# Nanobody mutations against a dihydrofolate reductase

Target, dihydrofolate reductase from Thiohalorhabdus denitrificans: MQITMIMAASDNGVIGVDNRLPWALPDDLRFFARQTRGKMVLMGRRTYDSLGPTAERPNPLPGRILLVVTGRPGDFPLECEEVVPVGSVQEGLAMAEALGEEELMVAGGHSVFMEAWPFADRILLTRVHGQFEGDTFVPDPDPRKWREVSSEHHPVDPDHAYPFTTSTLERRT

Starting nanobody: EVQLVESGGGLVQAGESLRLSCAASGSVSNIVVTGWYRQPPGKQREGVAAITNDDKAYYAESVKGRFAISKANAKNTVYLQMNSLRPEDTAVYYCKVWGEGGKYWGQGTQVTVSS

Predicted complex (target, then binder):
């Protein structure tokens, strides 16, 4: 099973503030949707909650199976076939492995990224260009351990207040 | 530097049992998940079972209730107990470890179940 982390981080490493993104980038959201469709997606409870699930729509990412890391999986209120609580990142890895998943997507937040980082094969990194205030950060991938295999720059436009670069990073063997 | 060695495969009749072993050697630290998967003849590799370092076990639907995964931490070994074997369980069985520095693979052991 391949582990792919998918994240958006500012130039200063910010991935969030007050459980939300400090930017709105519709094309990055579409990129996220395309990259994760048809796959299992591992995320923390706060990241799941930030997607706005409801009792009527417990899966805010249709066409994906969500593995939601929470300290009390038995008390998770919105479990369904497509939204599965797990007690840890390790339990999410074990479940995906036993089910024969070829690729597990890791969508954050901070603690889930850090716990998955040693096992990740690939990072889909959106670098949002600018300095942002935030309370949640990720480190820059070490270029001695990670090779950039592609990148694409996206300029400011009427729908995007910030330029951003999408990059694919692969773990060096 | 990490080597995984599977053993315990062989030829058995349908309804019999086998116990596979996976022994890890080398400098593997912080093992978080150990799994078994299999490749049936002419088919794609498929997941079988996985266990966490705190003994939480997960199974593919096709083997649930018949197979049991377990660990012997003192021996750095993971086992797959395979009961009520069927001809459809014929495959090369591989172990895989999620540890510090990434993922590590075994060479595989053949299991053949005759009808």
């Amino acid at each position: 099973m391949q582990i792919t982390m998918i994240m958006a981080a500012s130039d200063n490493g910010v991935i969030g503030v007050d459980n939300r993104l400090p930017w709105a980038l519709p094309d990055d959201l579409r990129f996220f949707a395309r990259q994760t469709r048809g796959k299992m997606v591992l995320m923390g409870r706060r990241t799941y909650d930030s997607l706005g699930p409801t009792a009527e729509r417990p899966n805010p990412l249709p066409g994906r199976i969500l593995l939601v890391v929470t300290g009390r999986p038995g008390d998770f209120p919105l479990e369904c076939e497509e939204v599965v609580p797990v007690g840890s990142v390790q339990e999410g890895l074990a479940m995906a492995e036993a089910l024969g998943e070829e690729e597990l997507m890791v969508a954050g937040g901070h603690s889930v990224f850090m716990e998955a980082w040693p096992f990740a094969d690939r990072i889909l990194l959106t670098r949002v260009h600018g300095q942002f205030e935030g309370d949640t950060f990720v480190p820059d991938p070490d270029p001695r351990k990670w090779r950039e295999v592609s990148s694409e720059h996206h300029p400011v436009d009427p729908d995007h207040a910030y330029p951003f670069t999408t990059s694919t990073l692969e773990r060096r063997t | 530097e990490v080597q995984l060695v599977e053993s315990g495969g062989g030829l058995v009749q349908a309804g019999e049992s086998l116990r596979l072993s996976c022994a890890a050697s080398g400098s593997v630290s912080n093992i978080v998940v150990t799994g078994w998967y299999r490749q049936p003849p002419g088919k794609q590799r498929e997941g079988v079972a996985a266990i966490t370092n705190d003994d939480k076990a997960y199974y593919a639907e096709s083997v649930k209730g018949r197979f049991a995964i377990s660990k012997a931490n003192a021996k750095n070994t993971v086992y797959l107990q395979m009961n009520s074997l069927r001809p459809e369980d014929t495959a090369v069985y591989y172990c895989k470890v999620w540890g510090e520095g990434g993922k590590y693979w075994g060479q595989g052991t053949q299991v053949t179940v005759s009808s």

The site is a target helix bearing Q90, E91, A94, M95, E97 and A98, together with nearby M1, I3, F119 and D121. The nanobody's CDR2 loop lies against the helix, while CDR1 and CDR3 reach both the helix and F119. Numbering is sequential along each chain, not by an antibody scheme. All structures and outcomes here are computed rather than measured.

## Trial 1: V33→M

Problem: If the working design, initially the starting nanobody, acquires V33→M, which way does binding move?

Solution: Downward, the prediction says. In CDR1, V33 rests against target Q90 and A94. With methionine, the binder cannot be placed reliably, perhaps because the longer chain fits poorly against the helix. V33 stays.

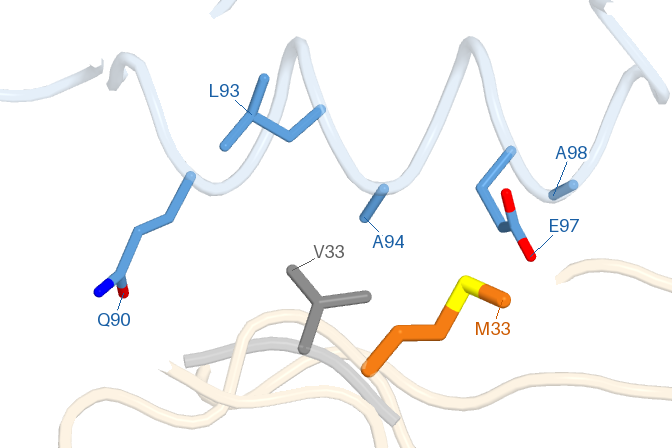
V33→M near target Q90, A94 and E97, with the old side chain gray, the new one orange and target residues blue. These views use one predicted model apiece and draw its polar contacts as dashes; the text goes by what most predictions agree on, which may be fewer bonds.

## Trial 2: A50→W

Problem: Is the A50→W variant a stronger or a weaker candidate?

Solution: Neither; predicted binding is about equal. In CDR2, A50 meets target A94 and E97, whereas tryptophan meets A98. The binder shifts, presumably to accommodate the ring. Its N30 gains target F119 and its V32 gains L93 and A94, but its V33 loses Q90 and its T52 loses Q90 and E91. A50 stays.

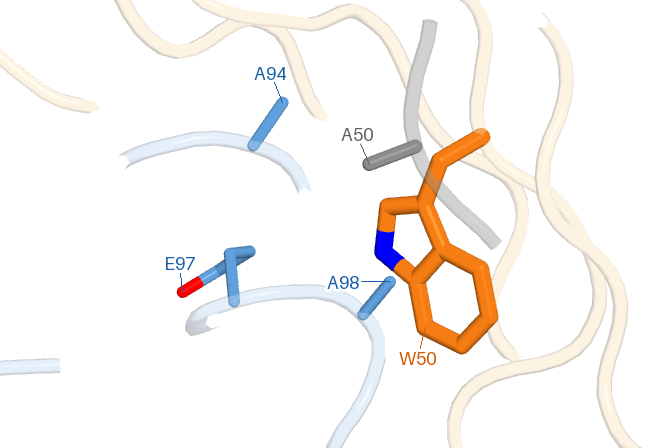
A50→W beside target A94, E97 and A98.

## Trial 3: V32→D and Y58→W

Problem: What do V32→D and Y58→W do to the strength of the complex?

Solution: They are predicted to weaken it. V32 in CDR1 touches target F119, while Y58 in CDR2 lies against target E91, A94 and M95 and hydrogen-bonds to E91. The variant has no dependable binding arrangement. Charge beside an aromatic ring or bulk against the helix could be responsible. Neither mutation is kept.

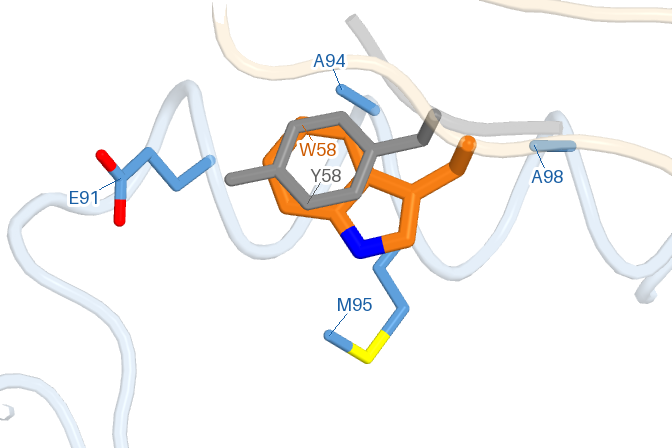
Y58→W with target E91, A94, M95 and A98.

## Trial 4: V33→G

Problem: If the binder carries V33→G, does binding get stronger?

Solution: No, it is expected to weaken. Glycine removes the side chain that meets target Q90 and A94, and the binder's placement becomes uncertain. Since methionine also fares worse, valine's intermediate size may suit this spot. V33 remains.

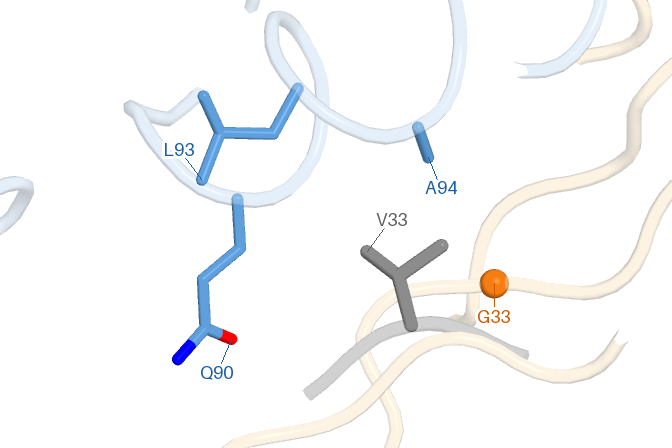
V33→G near target Q90, L93 and A94.

## Trial 5: G99→I

Problem: Suppose the working design acquires G99→I. Where does binding go?

Solution: Sharply upward, by prediction. This CDR3 position only grazes target F119 before and after, but its neighbours gain contacts: E100 meets target P118, and G101 forms a backbone-to-backbone hydrogen bond with it. Binder K56 loses its salt bridge to target E91. Isoleucine, less flexible than glycine, may steady a useful loop shape. The mutation is kept.

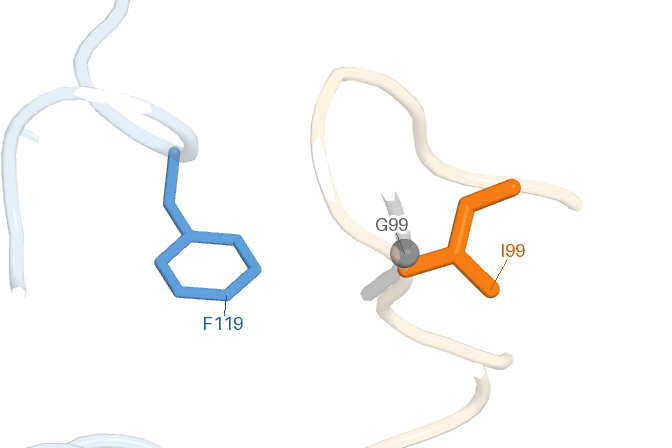
G99→I beside target F119.

## Trial 6: K96→Y

Problem: Does K96→Y make a stronger or a weaker candidate?

Solution: Stronger, as modelled. K96 in CDR3 forms a salt bridge with target E97. Tyrosine gives up the charge pair but still leans on E97, and binder A50 loses a contact with target A98. The ring's broad surface may compensate, though the contacts do not explain the gain. Y96 is carried forward.

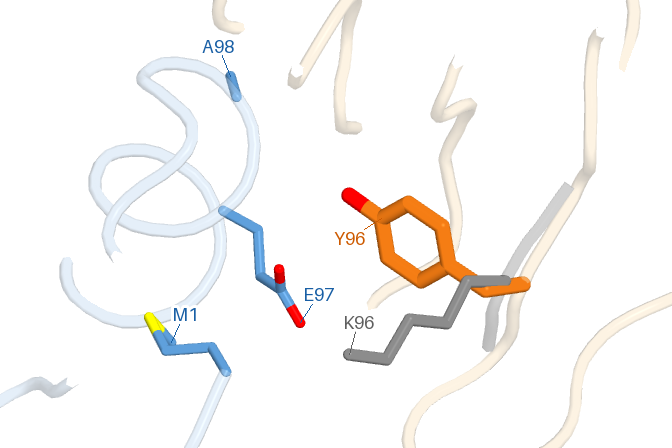
K96→Y with target M1, E97 and A98.

## Trial 7: S29→A and I99→S

Problem: How do S29→A and I99→S affect the strength of the complex?

Solution: They weaken it greatly in the prediction. Position 29 in CDR1 has no stable target contact either way. Serine at 99 skims target F119 as isoleucine does, but binder E100 loses target P118, while binder W98 gains target L93. A looser CDR3 is plausible, although neither mutation is tested alone. Both are dropped.

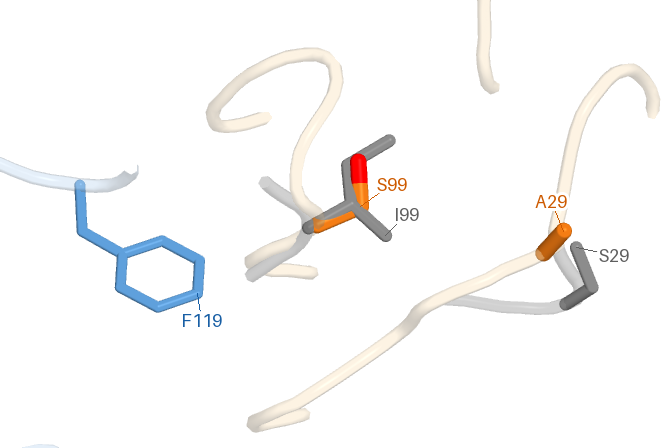
I99→S and S29→A, shown with target F119.

## Trial 8: Y96→V

Problem: With Y96→V, does the binder hold more tightly?

Solution: No, predicted binding is much weaker. Valine, probably too short, loses tyrosine's contact with target E97. Binder V33 also loses target Q90, W98 loses F119, and K103 loses its hydrogen bond to the M1 backbone. New contacts from binder Y37 to target E97 and from A50 to A98 apparently cannot compensate. Y96 stays.

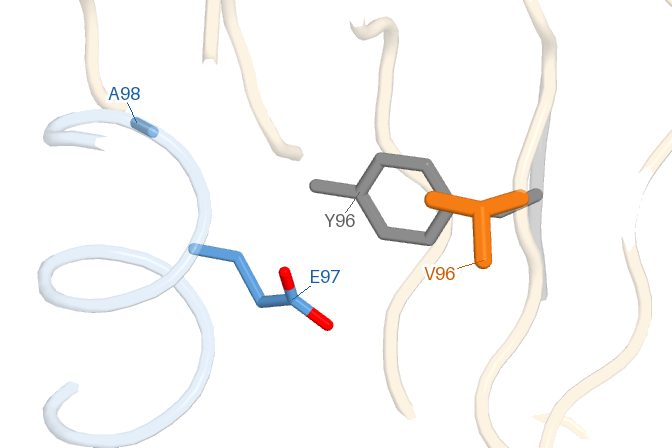
Y96→V beside target E97 and A98.

## Trial 9: V32→A and Y96→K

Problem: If the working design takes on V32→A and Y96→K, which way does binding move?

Solution: Steeply downward, by prediction. Binder V32 touches target Q90 and F119, and binder Y96 touches E97; the variant has no reliable placement. Alanine offers less nonpolar surface, and lysine reverses an earlier gain, so either may contribute. Neither is kept.

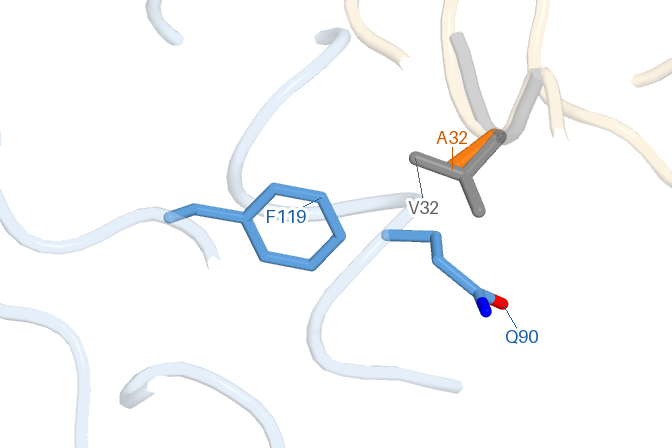
V32→A near target Q90 and F119, with the variant laid onto the earlier design's pose.

## Trial 10: Y59→F and Y96→M

Problem: Is a variant with Y59→F and Y96→M a stronger or a weaker candidate?

Solution: Much weaker, as computed. Y59 in CDR2 only brushes target A98 and L99, while binder Y96 rests on target E97. Without the former's hydroxyl and the latter's ring, no convincing complex emerges, so contacts cannot show which loss matters. Both tyrosines stay.

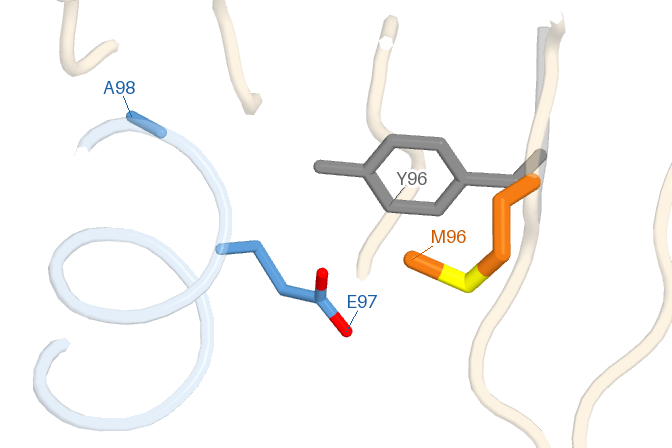
Y96→M with target E97 and A98.

## Trial 11: G101→I

Problem: What does G101→I do to the strength of the complex?

Solution: It is predicted to weaken it severely. The backbone hydrogen bond from this CDR3 residue to target P118 gives way to a glancing contact. Binder K103 trades its hydrogen bond to the target's M1 backbone for a salt bridge with E97. Glycine may allow a backbone shape that isoleucine resists. G101 stays.

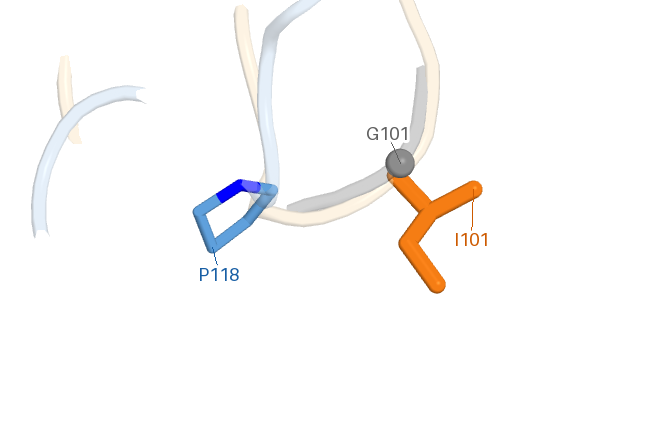
G101→I beside target P118.

## Trial 12: Y58→F and W98→I

Problem: If the binder carries Y58→F and W98→I, does binding get stronger?

Solution: Yes, it is expected to. Binder F58 loses the hydrogen bond to target E91 but still covers E91, A94 and M95. In CDR3, I98 keeps contact with target E97 and F119, giving up M1, I3 and a hydrogen bond to E97. Binder K103 gains target I3 and loses its M1 hydrogen bond, and binder V33 loses Q90. Smaller nonpolar side chains may fit better, but neither can be credited alone. Both are kept.

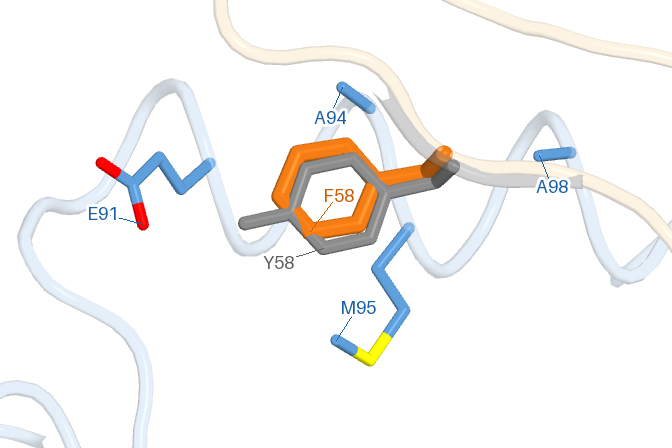
Y58→F with target E91, A94, M95 and A98.

## Trial 13: Y96→K

Problem: If the working design now acquires Y96→K, where does binding go?

Solution: Upward, the prediction says. Lysine keeps the contact with target E97 and restores the salt bridge, while the binder's framework residue Y37 gains a hydrogen bond to E97's backbone. The preference is opposite to that in trial 6, perhaps because replacing nearby W98 changes the room available. K96 is adopted.

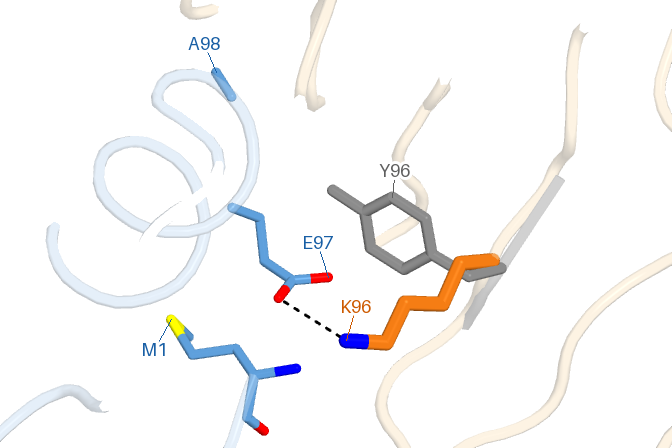
Y96→K near target M1, E97 and A98.

## Trial 14: A50→I

Problem: Does A50→I give a stronger or a weaker candidate?

Solution: Far weaker, as modelled. Binder A50 sits against target A94 and A98, and isoleucine leaves the binder without a trustworthy placement. Branching next to the backbone may crowd the helix in a way that flat tryptophan, tolerated earlier with a shift, does not. A50 stays.

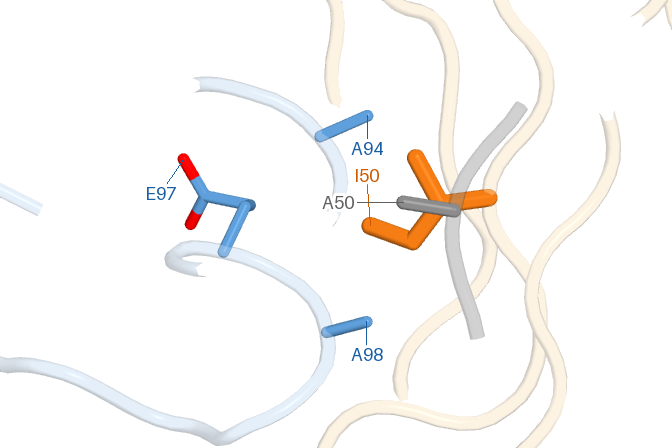
A50→I beside target A94, E97 and A98.

## Trial 15: A50→L and F58→L

Problem: How do A50→L and F58→L change the strength of the complex?

Solution: They are predicted to weaken it greatly. Binder A50 and F58 together cover target E91, A94, M95 and A98; with leucines, the binding arrangement is uncertain. Crowding at 50 or loss of the ring at 58 could explain this. Both mutations are dropped.

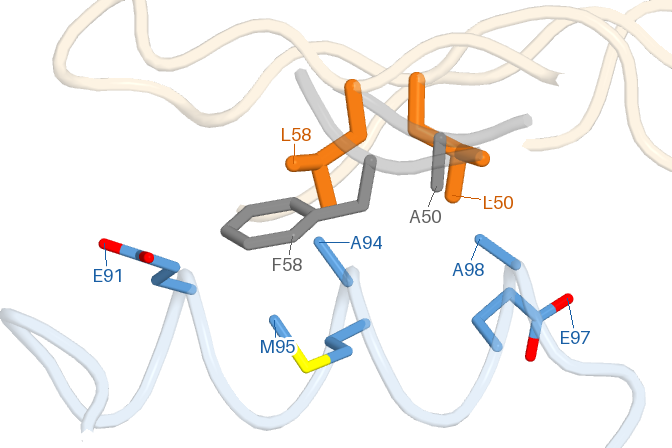
F58→L and A50→L with target E91, A94, M95, E97 and A98.

## The final design

The best design comes from trial 13. It carries Y58→F, W98→I and G99→I, has a confidently modelled interface, and is predicted to bind far better than the start.

Final sequence: EVQLVESGGGLVQAGESLRLSCAASGSVSNIVVTGWYRQPPGKQREGVAAITNDDKAFYAESVKGRFAISKANAKNTVYLQMNSLRPEDTAVYYCKVIIEGGKYWGQGTQVTVSS

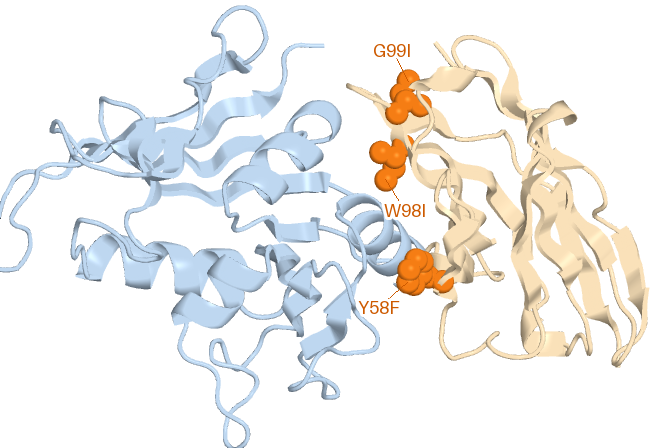
The final complex, with the target pale blue, the binder pale orange and side chains that differ from the start as orange spheres.

## What does this target want from a binder?

Along the target helix and F119, the predictions favor nonpolar binder side chains: valines at 32 and 33, a small alanine at 50 facing A94 and A98, and a ring at 58 that needs no hydroxyl.

In CDR3, they favor isoleucine at 99 and glycine at 101, whose backbone bonds to target P118. Target E97 is held by binder Y37, I98 and K96, while binder K103 pairs with target D121. Position 96 depends on context: tyrosine is preferred alongside Y58 and W98, lysine alongside F58 and I98.

The predictions argue against glycine or methionine at 33, isoleucine at 50 or 101, and valine at 96. Replacing V32 or I99, or putting tryptophan or leucine at 58, also looks unfavorable, though that evidence comes only from paired mutations.